Mutating a minibinder against a Fusobacterium alanyl-tRNA synthetase family protein

The target is an alanyl-transfer RNA synthetases family profile domain-containing protein from Fusobacterium, possibly just one domain of it.

Target sequence: MENIKVNIKKISDKTYEILNSPFYVDGKGGQLGDRGTISDVNIVEVKENLVILDKNLEDGEYTYFIDEKRREDIRQQHTAQHIFSAEAYNNFGLNTVGFRMAEEYTTVDLDQKDISKEIIDKLEELVNNDIKTDIVVEEEIYTNEEAHKIENLRKAIKDKIKGDVRFIKIGDIDICACAGFHVSRTSQIEIFKIINYENIKGNYTRFYFLAGERAKADYNKKHDIIKKLTNIFSCKDDEILEMLDKSLTEKVKVSTELKSLSMKYAELMVKDFENTFIEYKEHKVLIYNEDENLVNILPRFVNLDKFLLLSGYVKNYALNSNIYDCKAIISSITKSFPTIKGGGGKNKGNIKLDKAYSRDELIELIKKGIDNNNE

Starting minibinder: MFFDFEKFSNEEIEKFLQAAAEIVRHDDDEAKASVKPLLLQLFEYLTKKGSFMSRRFRRRARVLLEFLSS

Modelled complex:
């Protein structure tokens, strides 16, 4: 048959003007645009009279290809949306107030919030029944006068449309003005799946759906996730939630037992720990940076009427004392070390270090905080 | 209760079906019980008709009746 050719003229890097473009524009009517090639260079975006390519070409005339697998996918999503909007309107009085086809899913906005699960499940069932029924999808072109005589349209014809109006008729389900791509029979959609819904601004509900191969791929992906979970828990599909609950309950139990044992250990060790104090300029300083489980517990057991306790793990430290001014010491530290953050009150403060400090480094840090405490 | 649907225009049948759809949407068992026999009456009346609009209206009545029965 005839070669299909297009003339392109560069207007900026990878961006070309095409007069009388054969490519459907991205976002027109809420639908995805065409992809394909011009001289084996990929089309990555289509705009009004423009295409964006993934490589530069010289100005001239080239053969183009339109990705027909992509067009079939678009037909499946778009006709599924018409059926969904029609079923929502006809059976539940729910009007479509937004439609957007994306690469990942399609959205439809219905004009009510908090739509019940029973209605949502029924809508999904109705759309899949319409697909199973294999209903003929027809294009009918009306004059503008004829189009305005059609009764009971779910979507009004915009007054600014002056020429002939293209209608898509789906058997006894729907008749709707549309310029986009559609299947010829509803069974070609194959399957319809609502994958999410949420309330949005304006008291609307946004529905997310997949049709055709997208829905099959989503099922396969989710099946693989479930298979991995059954391997992790060594269980059947229907046992996963029970096994997860058991694991989370045991985690809480072990965490509680660890805290109890840590409290008992702190009580037993605190006198020996207090004997490790360092005296510096009339401050008796205790430093603890070993067992993370003891860090928050030690202030409860250490004699804070006698000691200045610096306790922490990795980068997060606390300073506790009932007789030394923790706020003043921390302020002195942060003044001397701009990368160290901290604050708090007279008896307790927090310090965020810029790295993990050794015990010796922590000793030098606290000494500088005591020395430089000058206002 | 019954309506004389032979006297209804297509616009009036549309308004009735939209009102029924709204009733079905809400959790009001008394209203649902009241509308069900009217939907059955409409469905049976429309079964005798053969126009494009009557087939569309009949389908909508059937779906509402099925939903109310589940």
């Amino acid at each position: 048959m005839e070669n299909i050719k297009v003339n392109i003229k560069k207007i900026s890097d990878k961006t070309y003007e095409i007069l009388n473009s054969p490519f459907y524009v991205d976002g027109k009517g809420g639908q995805l645009g065409d992809r394909g090639t011009i001289s084996d260079v990929n089309i990555v975006e289509v705009k009004e009279n423009l295409v964006i390519l993934d490589k530069n070409l010289e100005d001239g005339e080239y053969t183009y290809f339109i990705d027909e697998k992509r067009r079939e996918d678009i037909r499946q999503q778009h006709t599924a949306q018409h059926i969904f909007s029609a079923e929502a309107y006809n059976n539940f009085g729910l009007n479509t107030v937004g439609f957007r086809m994306a690469e990942e899913y399609t959205t439809v906005d219905l004009d009510q919030k908090d739509i019940s699960k029973e209605i949502i499940d029924k809508l999904e069932e109705l759309v899949n029944n319409d697909i199973k029924t294999d209903i003929v999808v027809e294009e009918e072109i009306y004059t503008n006068e004829e189009a305005h005589k059609i009764e009971n349209l779910r979507k009004a014809i915009k007054d600014k449309i002056k020429g002939d109006v293209r209608f898509i008729k789906i058997g006894d389900i729907d008749i709707c003005a549309c310029a986009g791509f559609h299947v010829s029979r509803t069974s070609q959609i194959e399957i319809f799946k609502i994958i999410n819904y949420e309330n949005i601004k304006g008291n609307y509900t946004r529905f997310y759906f997949l049709a055709g191969e997208r829905a099959k791929a989503d099922y396969n992906k989710k099946h693989d996730i479930i298979k991995k979970l059954t391997n992790i828990f060594s269980c059947k599909d229907d046992e996963i939630l029970e096994m997860l609950d058991k694991s989370l309950t045991e985690k809480v139990k072990v965490s509680t037992e660890l805290k109890s044992l840590s409290m008992k250990y702190a009580e037993l060790m605190v006198k020996d720990f207090e004997n490790t104090f360092i005296e510096y300029k009339e401050h008796k300083v205790l430093i603890y940076n070993e067992d993370e489980n003891l860090v928050n517990i030690l202030p409860r057991f250490v004699n804070l009427d006698k000691f200045l306790l610096l306790s922490g793990y990795v980068k997060n430290y606390a300073l506790n004392s009932n007789i030394y001014d923790c706020k003043a010491i921390i302020s002195s530290i942060t003044k001397s070390f701009p990368t160290i953050k901290g604050g708090g009150g007279k008896n307790k403060g927090n310090i965020k270090l810029d790295k993990a400090y050794s015990r010796d480094e922590l000793i030098e840090l606290i000494k500088k905080g005591i020395d430089n405490n000058n206002e | 209760m019954f309506f004389d649907f032979e006297k209804f225009s297509n616009e009036e049948i549309e308004k009735f079906l939209q009102a029924a759809a709204e009733i079905v949407r809400h959790d009001d068992d008394e209203a649902k019980a009241s509308v069900k026999p009217l939907l059955l009456q409409l469905f049976e009346y429309l079964t005798k008709k053969g126009s494009f609009m009557s087939r569309r209206f009949r389908r909508r009545a059937r779906v509402l009746l099925e939903f109310l029965s589940s």

All structures and binding effects here are computed predictions, not measurements from a lab.

Q: Does the R25K/R60Q mutant gain or lose affinity compared with the starting design?

A: It loses a great deal of predicted affinity. R25, in binder helix 1, hydrogen bonds to the target's Q112 and F92 backbone and lies against F92, L94 and I119. R60, in helix 3, hydrogen bonds to the backbone of target N90. Lysine and glutamine may lack arginine's reach, but the mutant has no reliable pose, and neither mutation can be blamed alone.

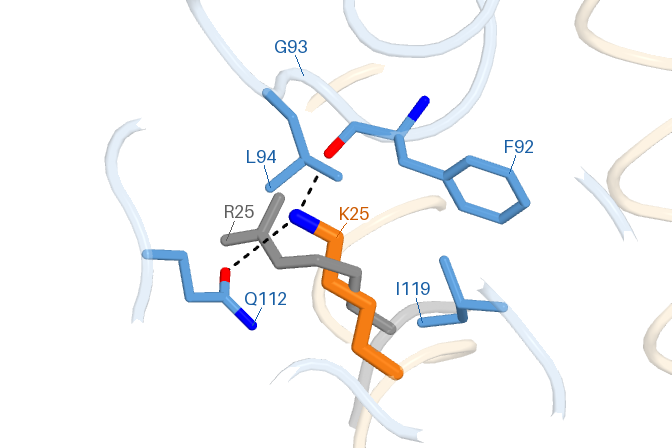
R25K near target F92, L94, Q112 and I119, with the old side chain gray, the new one orange and target residues blue. Dashes in these pictures mark polar contacts in a single prediction; some don't hold up in repeat predictions, and the text doesn't count them.

Q: Does Q18F improve recognition of the target?

A: No, predicted recognition is much worse. Q18, in helix 1, rests on target Y89 and hydrogen bonds to its backbone. Phenylalanine's bulky ring cannot make that bond, which may be why no convincing complex emerges.

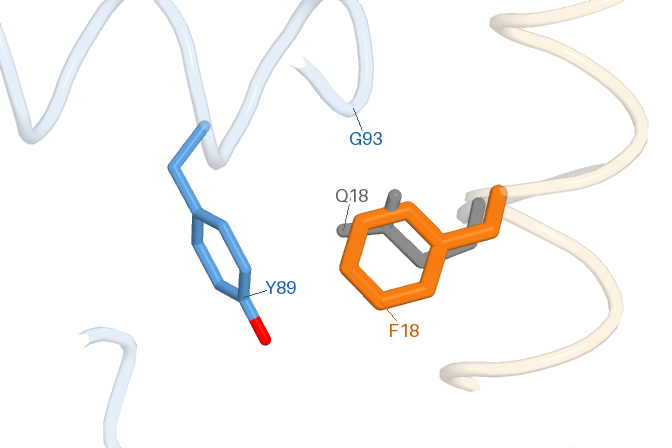
Q18F with target Y89 and G93.

Q: With A21W, would the binder hold the target more firmly?

A: No, far less firmly in the model. The small A21 of helix 1 sits against target F92. With tryptophan the binder finds no dependable placement, suggesting there is too little room for it.

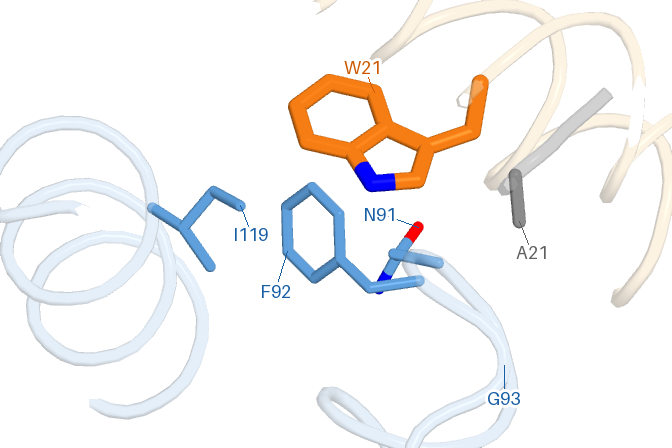
A21W with target N91, F92, G93 and I119.

Q: Is it fair to say that R56H outperforms the starting design?

A: Yes, it is predicted to bind better. R56, in helix 3, only leans on the target's loop residue D172, whereas histidine hydrogen bonds to its backbone. The shorter side chain seems better matched to that distance. Binder F52 also reaches D172, although binder E14 and V24 lose touch with target N152 and F92, respectively. R56H is carried forward.

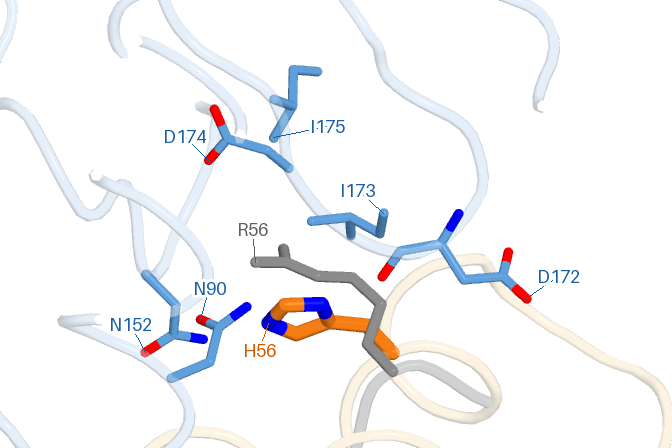
R56H with target N90, N152 and D172 through I175.

Q: In which direction does E11G/R60F move binding?

A: Sharply downward, by prediction, leaving no trustworthy pose. E11, in helix 1, only grazes target N152, but glycine can weaken a helix. Phenylalanine at binder position 60 cannot replace arginine's hydrogen bond to target N90. Either mutation could be responsible.

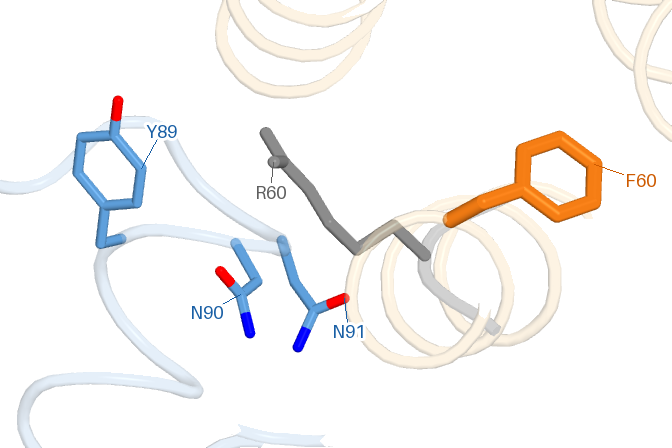
R60F, laid onto the earlier design's pose, with target Y89, N90 and N91.

Q: Does E22R improve complementarity at the interface?

A: No, modelled binding worsens. Neither residue makes lasting contact with the target from this helix 1 position. Binder R59 stops resting on target D172, but the contacts offer no clear explanation.

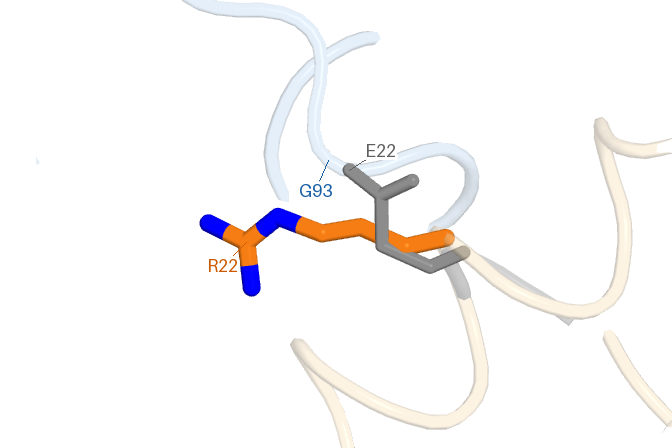
E22R with target G93.

Q: Does F67R/S70D gain or lose affinity against the best design so far?

A: It is predicted to lose heavily, and its placement is uncertain. F67, late in helix 3, lies against target F92 and K122, while the binder's terminal S70 has no stable partner. Trading a greasy ring for a positive charge beside a lysine looks unfavorable, though S70D may contribute too.

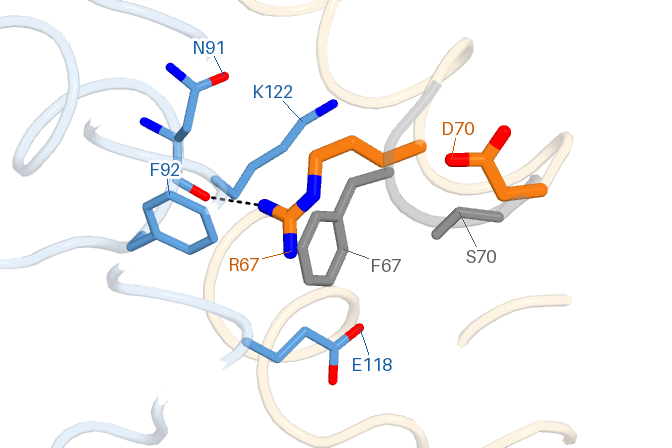
F67R and S70D with target N91, F92, E118 and K122.

Q: Does E11K/F52W give better recognition of the target?

A: Yes, predicted recognition improves greatly. F52, in helix 3, touches target K169, D172 and I175. Tryptophan keeps these contacts, extends to D174 and hydrogen bonds to the G171 backbone, which its ring NH makes possible. Binder K11 just brushes target N152, as E11 did. Elsewhere, binder E14 settles against target Y89, and binder R55 is no longer close to the like charge of target K169. The contacts point to F52W, but neither mutation is tested alone. Both are kept.

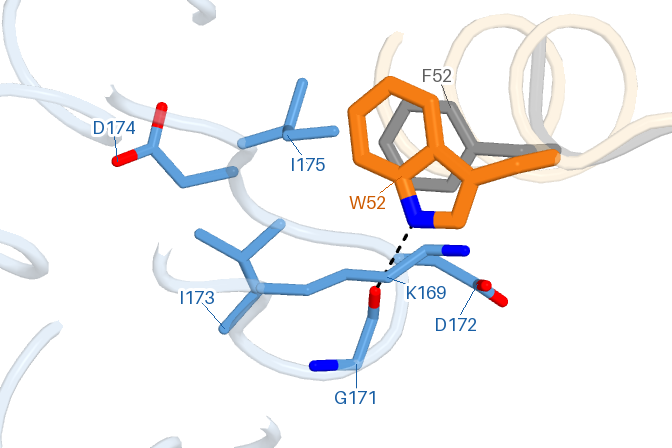
F52W with target K169 and G171 through I175.

Q: Would Q18Y/A21M give the binder a firmer grip?

A: No, the computed grip is much weaker. Tyrosine gives up the hydrogen bond and packing that binder Q18 has with target Y89. Methionine keeps A21's contacts with target N91 and F92 and adds G93. Binder R60 gains a bond to the target N90 backbone, but binder R25 slips off L94 and I119, and binder E14 packs less against Y89. The added bulk may displace helix 1, though the two mutations cannot be separated.

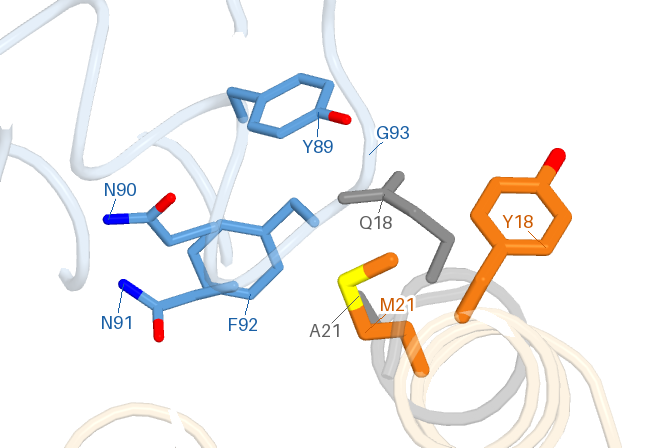
Q18Y and A21M with target Y89 through G93.

Q: Does R59Y outperform the best design so far?

A: No, it is predicted to underperform by a wide margin. R59, in helix 3, forms salt bridges with target E87 and D130 and lies along D172 and I173. Tyrosine hydrogen bonds to E87 and still touches I173, but loses both salt bridges and the D172 contact. This acidic patch appears to need a positive charge.

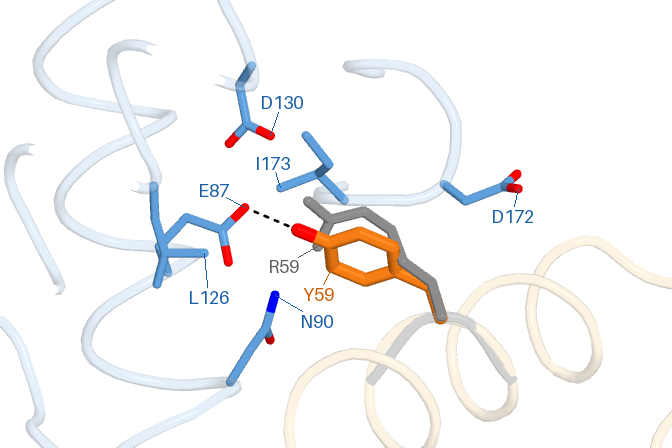
R59Y with target residues including E87, D130, D172 and I173.

Q: Which way does binding shift with L64M?

A: Upward: predicted binding improves. Both side chains rest on target N91 from helix 3. Neighboring binder F67 trades target N91 for E118, and binder E14 loses its packing on target Y89. Flexible, unbranched methionine may let the helix settle better, though the contacts do not establish this. L64M stays.

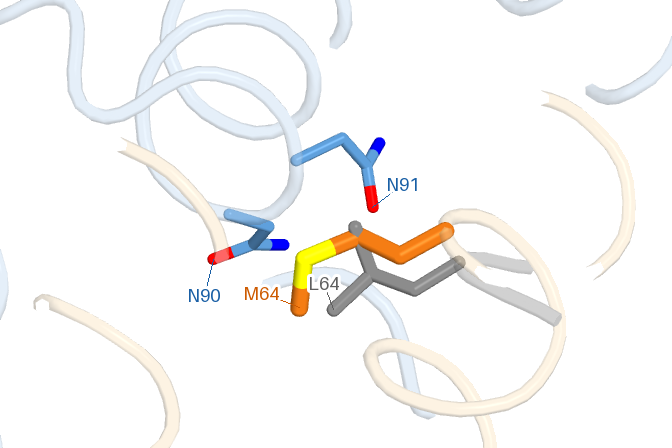
L64M with target N90 and N91.

Q: Does R60Y make the interface more complementary?

A: No, computed binding is far worse, with no reliable pose. Binder R60 lies against target N90, and this time it is the only residue changed. Together with the glutamine and phenylalanine double mutants, this suggests that arginine's length, flexibility or charge matters here.

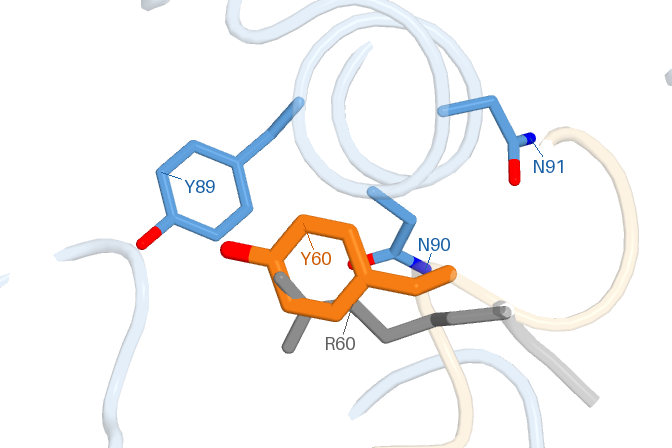
R60Y, laid onto the earlier design's pose, with target Y89, N90 and N91.

Q: Does Q18H gain or lose affinity?

A: Neither; predicted affinity is about the same, and Q18 remains. Histidine gives up the hydrogen bond to target Y89 and touches G93 instead. That bond therefore looks dispensable, and the earlier trouble with phenylalanine may have more to do with its larger, nonpolar ring.

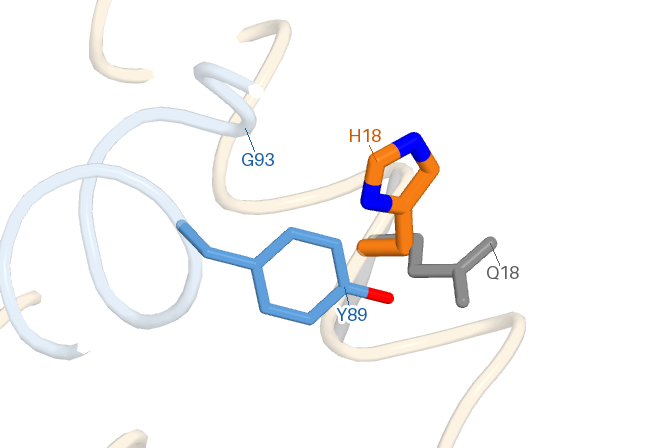
Q18H with target Y89 and G93.

Q: Does E14N/M64P help the binder recognize the target?

A: No, modelled recognition falls steeply, and no credible pose is found. E14, in helix 1, hydrogen bonds to target Y89 and touches N152, while binder M64 rests on target N91. Asparagine may be too short, and proline probably disrupts helix 3, but their separate effects are unknown.

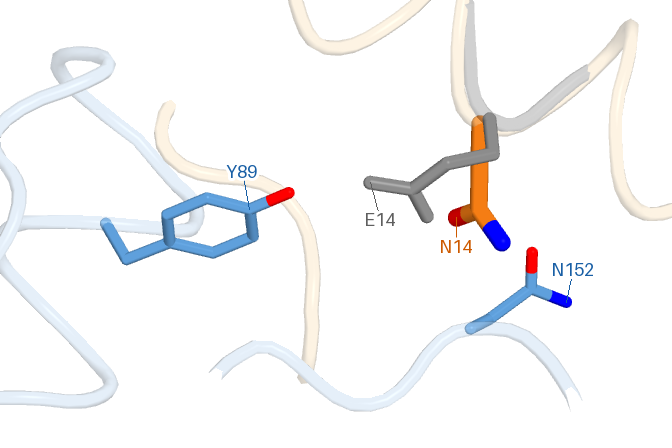
E14N, laid onto the earlier design's pose, with target Y89 and N152.

Q: Would the binder hold on more firmly with R55K?

A: No, it is expected to hold about as firmly as before. Lysine at this helix 3 position still touches target D172 but loses arginine's salt bridge to it, so that bridge seems to add little. R55 is retained.

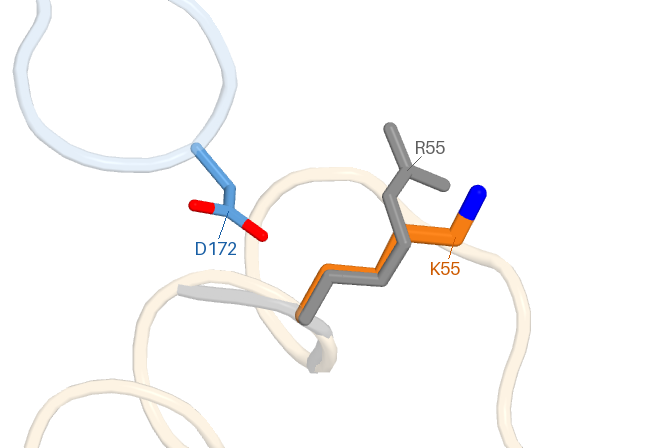
R55K with target D172.

The best design overall carries E11K/F52W/R56H/L64M. It is predicted to bind far better than the starting design, and its interface is modelled with confidence.

Final sequence: MFFDFEKFSNKEIEKFLQAAAEIVRHDDDEAKASVKPLLLQLFEYLTKKGSWMSRHFRRRARVMLEFLSS

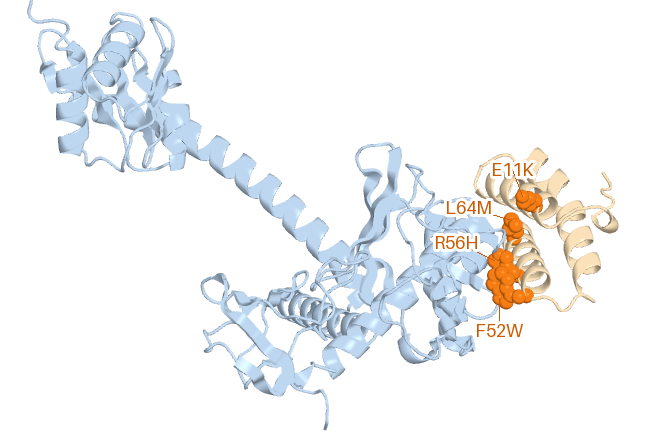
The final complex, with the target pale blue, the binder pale orange and the side chains that differ from the start as orange spheres.

So what does this target want? Around its Y89 to F92 stretch, the predictions favor a small residue at binder position 21, a modestly sized polar one at 18, arginine at 60 and methionine at 64. Binder E14, R25 and F67 also carry this part of the interface and look worth keeping, though each is changed only in a double mutant.

Along the target's K169 to I175 segment, the predictions favor binder side chains that hydrogen bond to backbone: histidine at 56 and probably tryptophan at 52. Binder position 59 wants arginine facing target E87 and D130, while 55 accepts arginine or lysine.

The predictions argue against large aromatic rings at binder positions 18, 21, 59 and 60, and against arginine at 22. Glycine or proline within the helices is also suspect, although neither is tested on its own.